Designing a nanobody against a GajA/Old nuclease AAA domain

The target is an endonuclease GajA/Old nuclease/RecF-like AAA domain-containing protein from Bacillota, possibly just one domain of it. The site spans a helical face and neighbouring strand and loop residues. All structures and outcomes here are model predictions rather than experimental results.

Target sequence: MIQNRFNQNSLYILDEPEASLSPQRQLTLLITIYELAKQGSQFIIASHSPILLGIPEAKILNFDSKEITPIDYQDTESYQITELFINNRAGLLNKLLNK

Starting nanobody: QVQLQESGGGLEQPGGSLRLSCATSGVSIEDATMGWYRQAPGKQRELVATFIIVAMTAYADFVEGRFTISRDNAKNTVYLQMNGLRPEDTAVYYCHARGVDIRRLKPLDYWGQGTQVTVSS

Co-folded model of the target and the binder:
Amino acid sequence: MIQNRFNQNSLYILDEPEASLSPQRQLTLLITIYELAKQGSQFIIASHSPILLGIPEAKILNFDSKEITPIDYQDTESYQITELFINNRAGLLNKLLNK
Amino acid sequence: QVQLQESGGGLEQPGGSLRLSCATSGVSIEDATMGWYRQAPGKQRELVATFIIVAMTAYADFVEGRFTISRDNAKNTVYLQMNGLRPEDTAVYYCHARGVDIRRLKPLDYWGQGTQVTVSS
């Protein structure tokens, strides 16, 4: 078990914390992180989750290019691929699975 | 229908130990963020210990390594082991469960009744 001291200036580093979590548990984690950050904790999160990337007021940094640049939530690969899949699953899969 | 029932409080000497229990029903503790808060007379309620995720916990600075939060998923129960008790630890200790009701699109925020911990001076 990882133990961390909590105070208004605590720093937490999370590496893909969503990896074993259901979507509902990812929402619970989002709320937890948001509330702890409001109390003064700082979080650095490496994530591919379209849920966790949506934490309010989070600064999202794109590491997929030579330069580390800020990116809006809606422009993340996670958001765009998830949105495409959910909105047109059959169409997308027909293109990808049938040549 | 969510119920949190704390137990294990009491009177203790400085340097003593207590183990608090929070028996939870109506929600799985694996689906909620479980934590312990305390409130001393005349003070605001403050976080003592919380799970962040299944494997990660956070503690307030005043804990100084003396308390340990744990859980038993089979019993749906959360614990707070309190060692090295000090008079300033005297407070009502509350179990807290936070989660999401996806069907209603509302947060879940539940508190137990509290259990008194008193450390003599």
């Amino acid at each position: 078990m990882i133990q961390n001291r909590f105070n208004q200036n605590s720093l937490y580093i999370l590496d893909e914390p969503e990896a074993s979590l259901s979507p509902q548990r990812q929402l619970t984690l989002l709320i937890t992180i948001y509330e702890l950050a409001k109390q003064g904790s700082q979080f650095i999160i490496a994530s591919h989750s379209p849920i966790l990337l949506g934490i309010p007021e989070a600064k999202i940094l794109n590491f997929d290019s030579k330069e580390i640049t800020p990116i809006d939530y809606q422009d993340t690969e996670s958001y765009q691929i998830t949105e495409l899949f959910i909105n047109n699953r059959a169409g997308l899969l027909n293109k990808l699975l049938n040549k | 229908q969510v119920q949190l029932q704390e137990s294990g409080g009491g009177l203790e000497q400085p340097g003593g130990s207590l183990r608090l229990s929070c028996a939870t029903s109506g929600v799985s503790i694996e689906d909620a963020t479980m934590g312990w808060y305390r409130q001393a007379p005349g003070k605001q309620r403050e976080l003592v210990a919380t799970f962040i995720i299944v494997a990660m916990t956070a503690y307030a600075d005043f804990v100084e390594g003396r308390f340990t939060i744990s859980r038993d998923n089979a019993k749906n129960t959360v614990y707070l082991q309190m060692n090295g008790l000090r008079p300033e630890d005297t407070a009502v200790y509350y179990c807290h469960a936070r989660g999401v009701d996806i069907r209603r699109l509302k947060p879940l925020d539940y508190w137990g009744q509290g259990t008194q911990v008193t450390v003599s001076s």

Numbering runs sequentially along each chain and follows no antibody scheme. The nanobody starts with CDR1 near target Arg25, CDR2 against the target's N-terminal stretch, and CDR3 along the helix bearing Gln24 and Ile31. Each candidate makes replacements in the parent sequence, the best nanobody so far, and is compared with it.

Is A55V, in CDR2, harmful or helpful? Helpful, the prediction suggests. Ala55 makes a backbone hydrogen bond with target Ile2, whereas Val55 rests against target Leu29. Binder Ile52 trades target Tyr12 for Thr32, and binder Ile53 gains Arg25 and Thr28. The larger nonpolar side chain plausibly settles the loop against the helix, outweighing a few lost contacts. A55V enters the parent sequence.

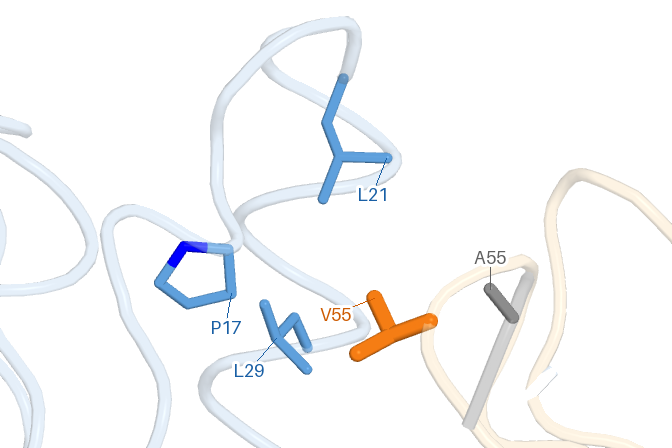
A55V near target Pro17, Leu21 and Leu29, with the old side chain gray, the new one orange and target residues blue. These views use one predicted model apiece and draw its polar contacts as dashes; the text goes by what most predictions agree on, which may be fewer bonds.

Does M56G, next door, leave predicted binding intact? No, it impairs it. Met56 lies against target Tyr12, while glycine makes no lasting contact, and binder Val55 leaves Leu29 for Tyr12. The cost could come from the missing side chain or from glycine's flexibility. The parent sequence stays.

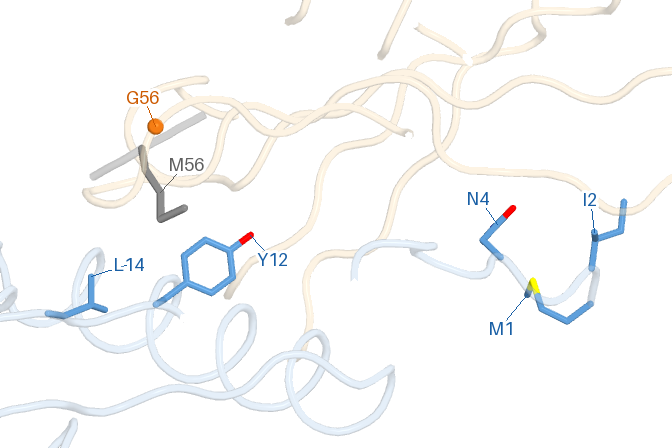
M56G near target Ile2, Tyr12 and Leu14.

Is V55R with I102L, in CDR3, a gain, a loss or neutral? A predicted loss. Leu102 meets target Gln24 as isoleucine does, but Arg55 gives up Leu29 and the nanobody repositions. A long, charged side chain seems ill suited to that nonpolar spot, though the two effects cannot be separated. Neither is kept.

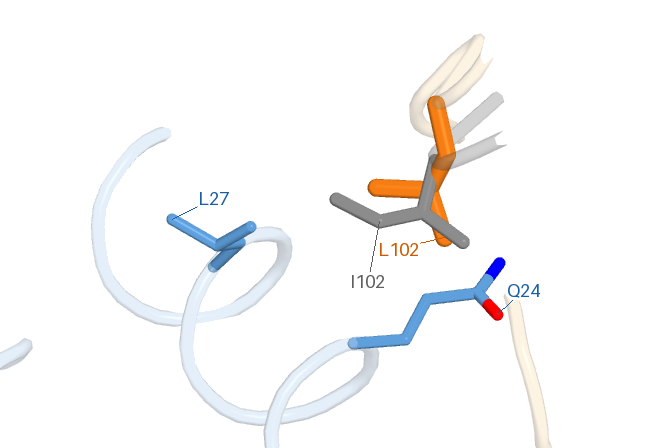
I102L beside target Gln24 and Leu27.

How does V54D in CDR2, with R98Q in CDR3, look for binding? Promising: predicted binding improves. Gln98 keeps arginine's contact with target Ile31 and exchanges a salt bridge to Glu35 for a hydrogen bond to Thr32. Asp54 grazes target Leu21, as valine does, and also Arg25, whose positive charge may suit it. Either replacement could be responsible, and both join the parent sequence.

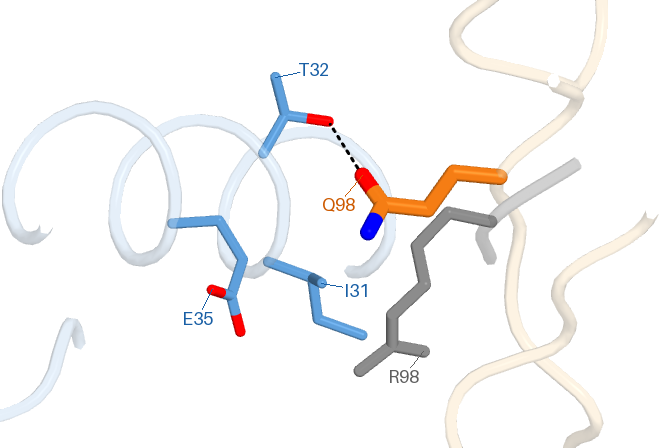
R98Q among target Ile31, Thr32 and Glu35.

Would M56A with G99Y, in CDR3, bind more weakly than the parent sequence, or more strongly? More weakly, by the prediction. Ala56 loses target Tyr12, and Tyr99 only brushes Gln24 and Thr28, adding bulk without a firm partner. Binder Gln98 also switches its hydrogen bond from Thr32 to Glu35. The cause is unclear, and the pair is dropped.

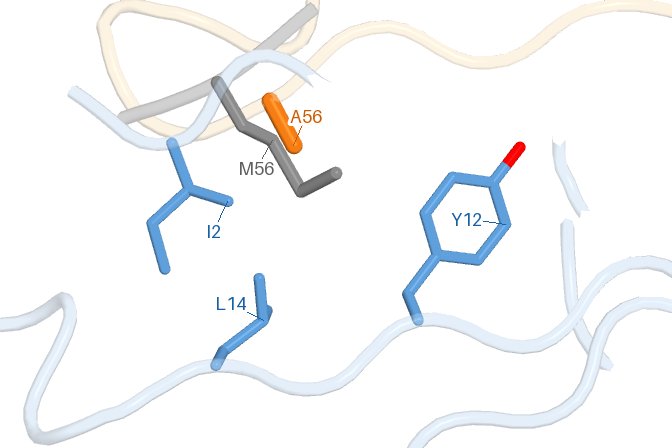
M56A near target Ile2, Tyr12 and Leu14.

Is predicted binding increased, decreased or unchanged by T57I in CDR2 with L108Y in CDR3? About unchanged. Neither original residue holds the target consistently. Ile57 merely skims target Gln3 and Asn4, and Tyr108 finds no stable partner, which fits the lack of effect. The parent sequence remains.

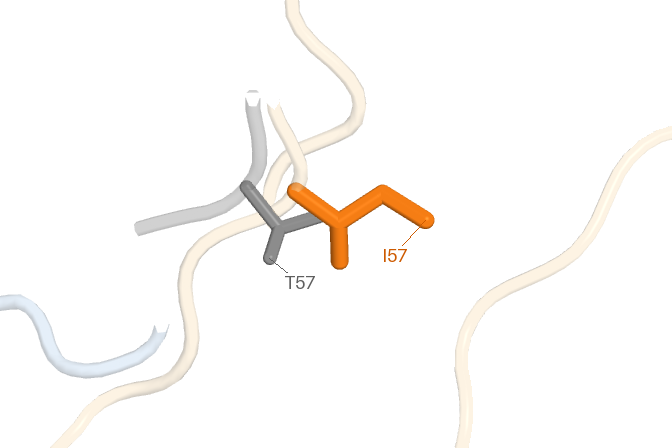
T57I, with no target residue close enough to be drawn.

Does A58K, in CDR2, harm or help? It appears very harmful in the prediction. Ala58 sits against target Tyr12. Lysine keeps that contact and adds a hydrogen bond to Ser10, but the nanobody moves on the target. A site that fits a methyl group may accommodate a long, charged chain poorly. Alanine stays.

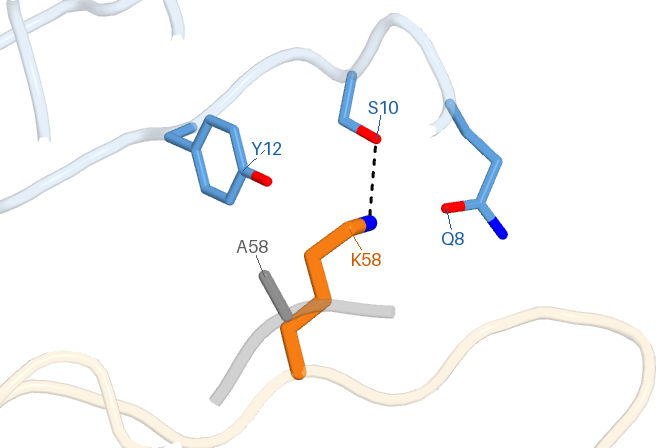
A58K near target Gln8, Ser10 and Tyr12.

Does binding survive intact when A58K comes with I102Y? No, it is predicted to weaken. Lys58 hydrogen bonds to target Tyr12 in place of alanine's nonpolar contact, while Tyr102 meets Gln24 as isoleucine does. The nanobody again shifts, and binder Ile53 loses Leu29. The drop is smaller than with lysine alone, for reasons the contacts leave unclear. Neither is retained.

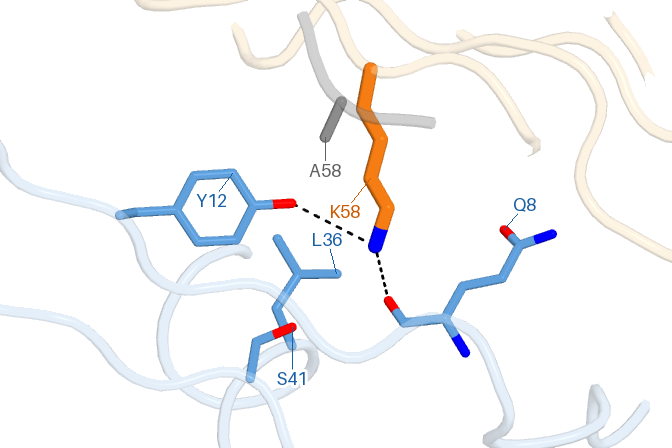
A58K near target Gln8, Tyr12 and Leu36.

Would you label G99Y with L108Y a gain, a loss or neutral? A computed gain. Gly99 scarcely reaches target Thr28, but Tyr99 hydrogen bonds to Gln24. Where Leu108 has no regular partner, Tyr108 lies against target Ile31 and Glu35 and hydrogen bonds to the latter. The backbone of binder Val100 also bonds to Gln24 and Thr28. Neither tyrosine makes these bonds in its earlier pairing, so they may seat CDR3 cooperatively. Both enter the parent sequence.

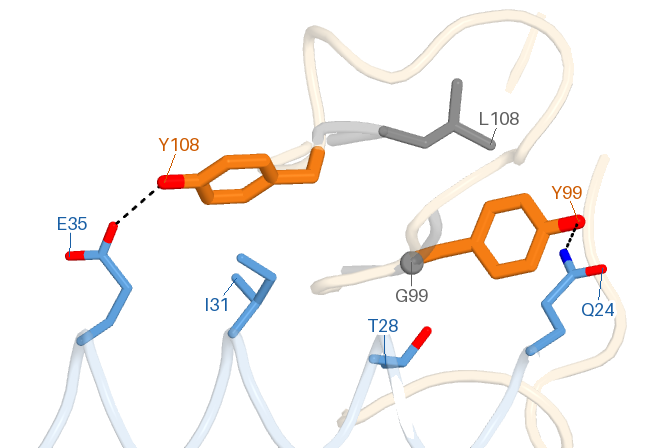
G99Y and L108Y along target Gln24, Thr28, Ile31 and Glu35.

What is the outlook for Y99N with D101K, both in CDR3? Very poor; modelled binding deteriorates sharply. Asn99 lacks tyrosine's bond to target Gln24, and Lys101 loses aspartate's faint contact there. Binder Val100 and Tyr108 both let go of Ile31, and Gln98 loses its bond to Thr32, suggesting that the whole loop loosens. Both are discarded.

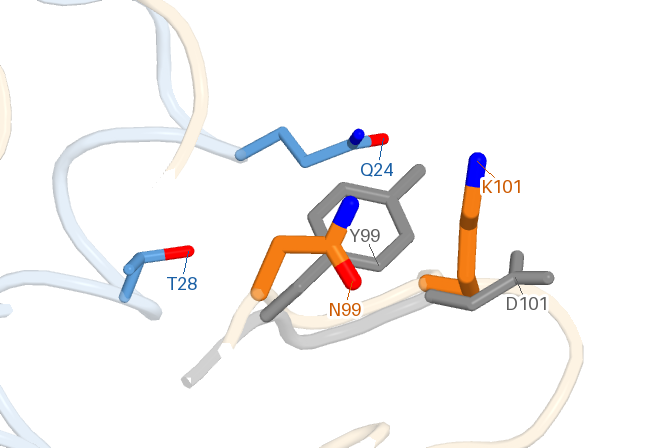
Y99N and D101K near target Gln24 and Thr28.

Would D54S with Y108F bind more weakly or more strongly? More weakly, the model suggests. Phe108 keeps target Ile31 but loses Glu35, having no hydroxyl to offer it. Ser54 lacks aspartate's charge and its light touch on target Arg25. Either polar loss could matter, and the parent sequence stands.

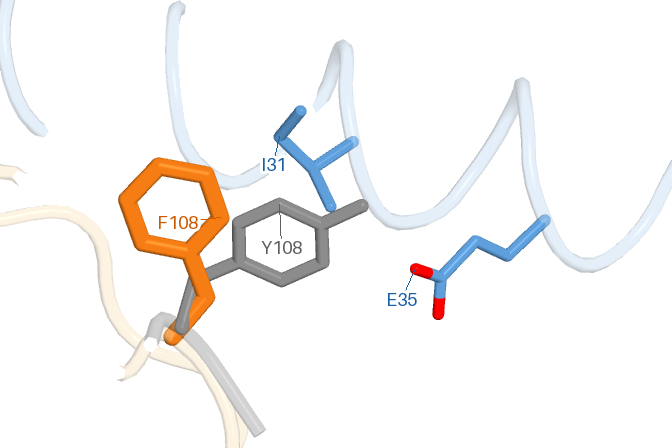
Y108F beside target Ile31 and Glu35.

How would you classify predicted binding after I102W with Y108S: increased, decreased or unchanged? Greatly decreased. Trp102 turns isoleucine's glancing contact with target Gln24 into a firmer one, including a backbone hydrogen bond. Ser108, however, loses both Ile31 and Glu35. A hydroxyl on so short a side chain probably cannot substitute for tyrosine's. Neither is adopted.

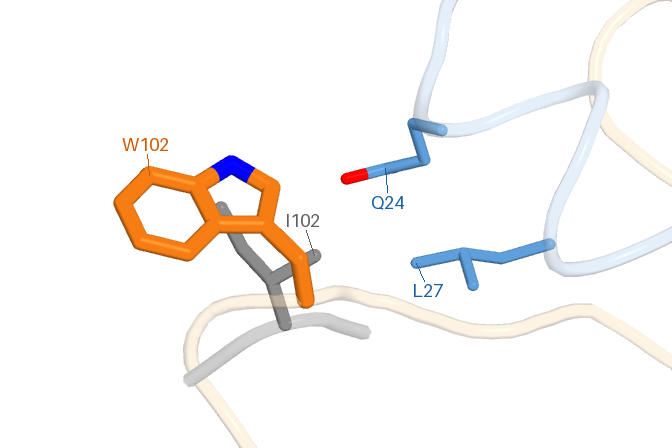
I102W beside target Gln24 and Leu27.

Is V55T with V100R harmful or helpful? Severely harmful, according to the prediction. In the parent sequence, Val55 covers target Leu29, and Val100 nestles among Leu27, Thr28 and Ile31. This candidate yields no reliable bound arrangement, so its contacts cannot be read. Making both nonpolar contact points polar is a plausible cause. Both valines stay.

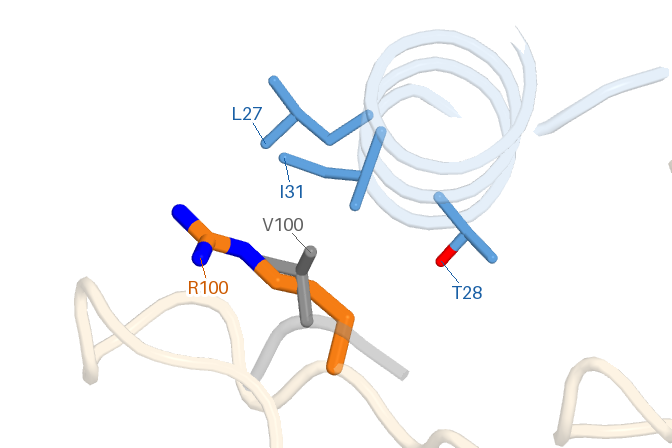
V100R near target Leu27, Thr28 and Ile31.

Does A58K alone leave binding intact now that the parent sequence has Tyr99 and Tyr108? No, predicted binding suffers badly. Lys58 keeps alanine's contact with target Tyr12 and adds a hydrogen bond to it, so the contacts do not explain the drop. Burying a charge in a tight space may cost more than the bond repays. Alanine is retained.

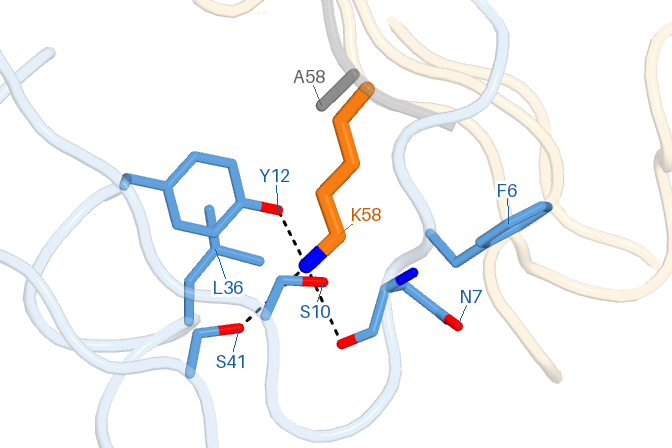
A58K near target Phe6, Ser10, Tyr12 and Leu36.

Does V100I with Y108R count as a gain, a loss or neutral? A large predicted loss. Ile100 preserves valine's side-chain contacts but loses the backbone bond to target Thr28. Arg108 holds neither Ile31 nor Glu35, despite a charge complementary to the glutamate. Opposite charge seems to be no substitute for a ring that fits, although Ile100 may share the blame. Both are set aside.

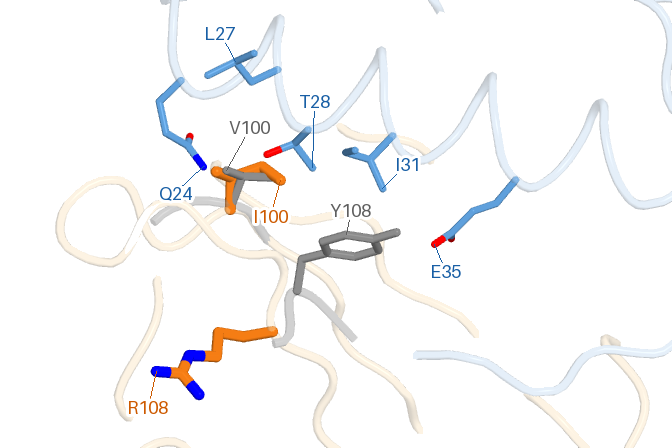
V100I and Y108R along target Gln24, Leu27, Thr28, Ile31 and Glu35.

How do V100L and I102Y look together? Very poor, with much weaker binding expected. Leu100 keeps target Gln24 and Leu27 but loses valine's hold on Thr28 and Ile31. Tyr102 gains a backbone bond to Gln24, while binder Ala58 leaves Tyr12. Leucine is as nonpolar as valine, so shape may be what counts at position 100. The parent sequence is unchanged.

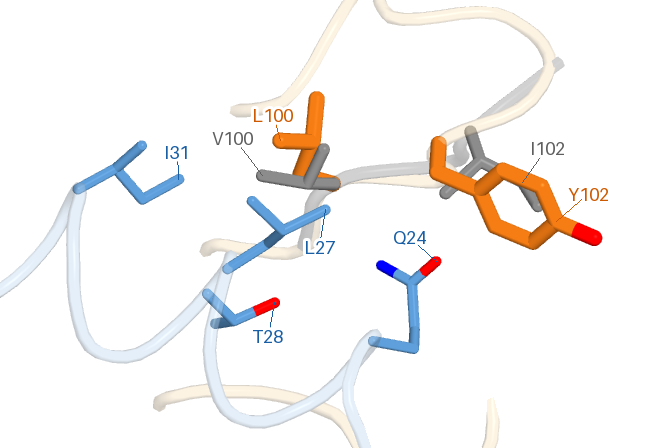
V100L and I102Y near target Gln24, Leu27, Thr28 and Ile31.

Would A58P with Y108H be a weaker binder or a stronger one? Most likely weaker, going by the prediction. Pro58 loses target Tyr12, and His108 keeps Ile31 but loses Glu35. A new salt bridge between binder Asp54 and target Arg25 does not make up the difference. Proline may strain the backbone, and histidine may fall short of tyrosine's reach. Neither is carried forward.

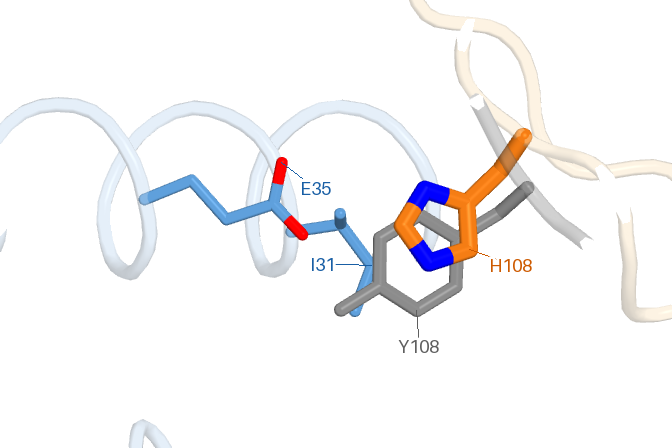
Y108H beside target Ile31 and Glu35.

Does M56A by itself increase predicted binding, decrease it or leave it unchanged? It leaves it about unchanged. Ala56 gives up target Tyr12 and just grazes Met1, while binder Val55 picks up Leu14 and Pro17. Methionine's contact thus seems dispensable here, hinting that glycine's earlier penalty involves flexibility, though that parent sequence differs. Met56 stays.

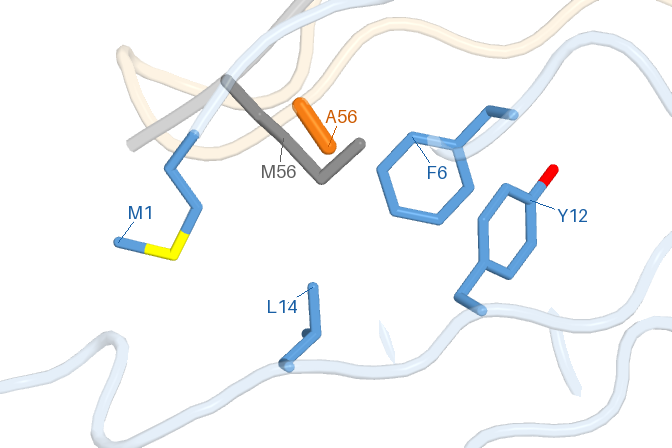
M56A near target Met1, Phe6, Tyr12 and Leu14.

The best design overall carries V54D, A55V, R98Q, G99Y and L108Y. It is predicted to bind far better than the starting nanobody, with moderate confidence in the modelled interface.

Final nanobody: QVQLQESGGGLEQPGGSLRLSCATSGVSIEDATMGWYRQAPGKQRELVATFIIDVMTAYADFVEGRFTISRDNAKNTVYLQMNGLRPEDTAVYYCHAQYVDIRRLKPYDYWGQGTQVTVSS

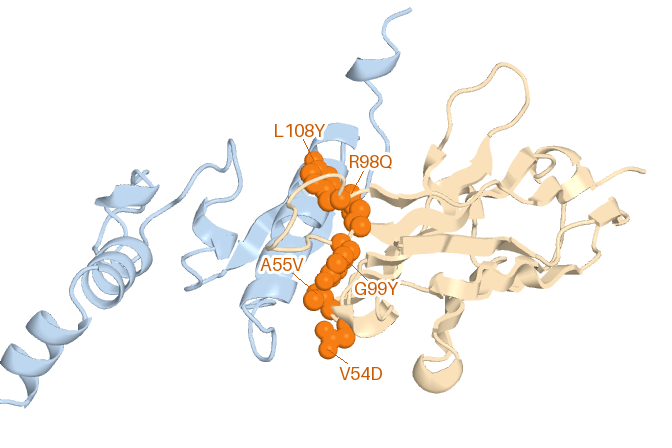
The final complex, with the target pale blue, the binder pale orange and side chains that differ from the start as orange spheres.

What does this target want from a binder? The predictions favor compact nonpolar side chains against its helix, bordered by hydrogen bonds. Binder Val55 covers target Leu29, helped by Ile53, and binder Val100 fits among Leu27, Thr28 and Ile31. Binder Gln98 bonds to Thr32 and Tyr99 to Gln24, while Tyr108 offers a ring to Ile31 and a hydroxyl to Glu35. In CDR1, left unaltered, Glu30 and Asp31 hold target Arg25 and Thr33 holds Thr32. Binder Asp54 lies near Arg25 too, though its separate contribution is unknown.

Beside target Tyr12, the predictions favor a small alanine at binder position 58 and accept methionine or alanine at 56. They argue most directly against lysine at 58, even when it adds a hydrogen bond, and against glycine at 56. Candidates with polar residues at 55, larger ones at 100, or any substitute tried for either CDR3 tyrosine also fare worse, although each carries a second replacement. On this surface, the predictions favor side chains that fit without disturbing their neighbours over ones that simply add bulk or charge.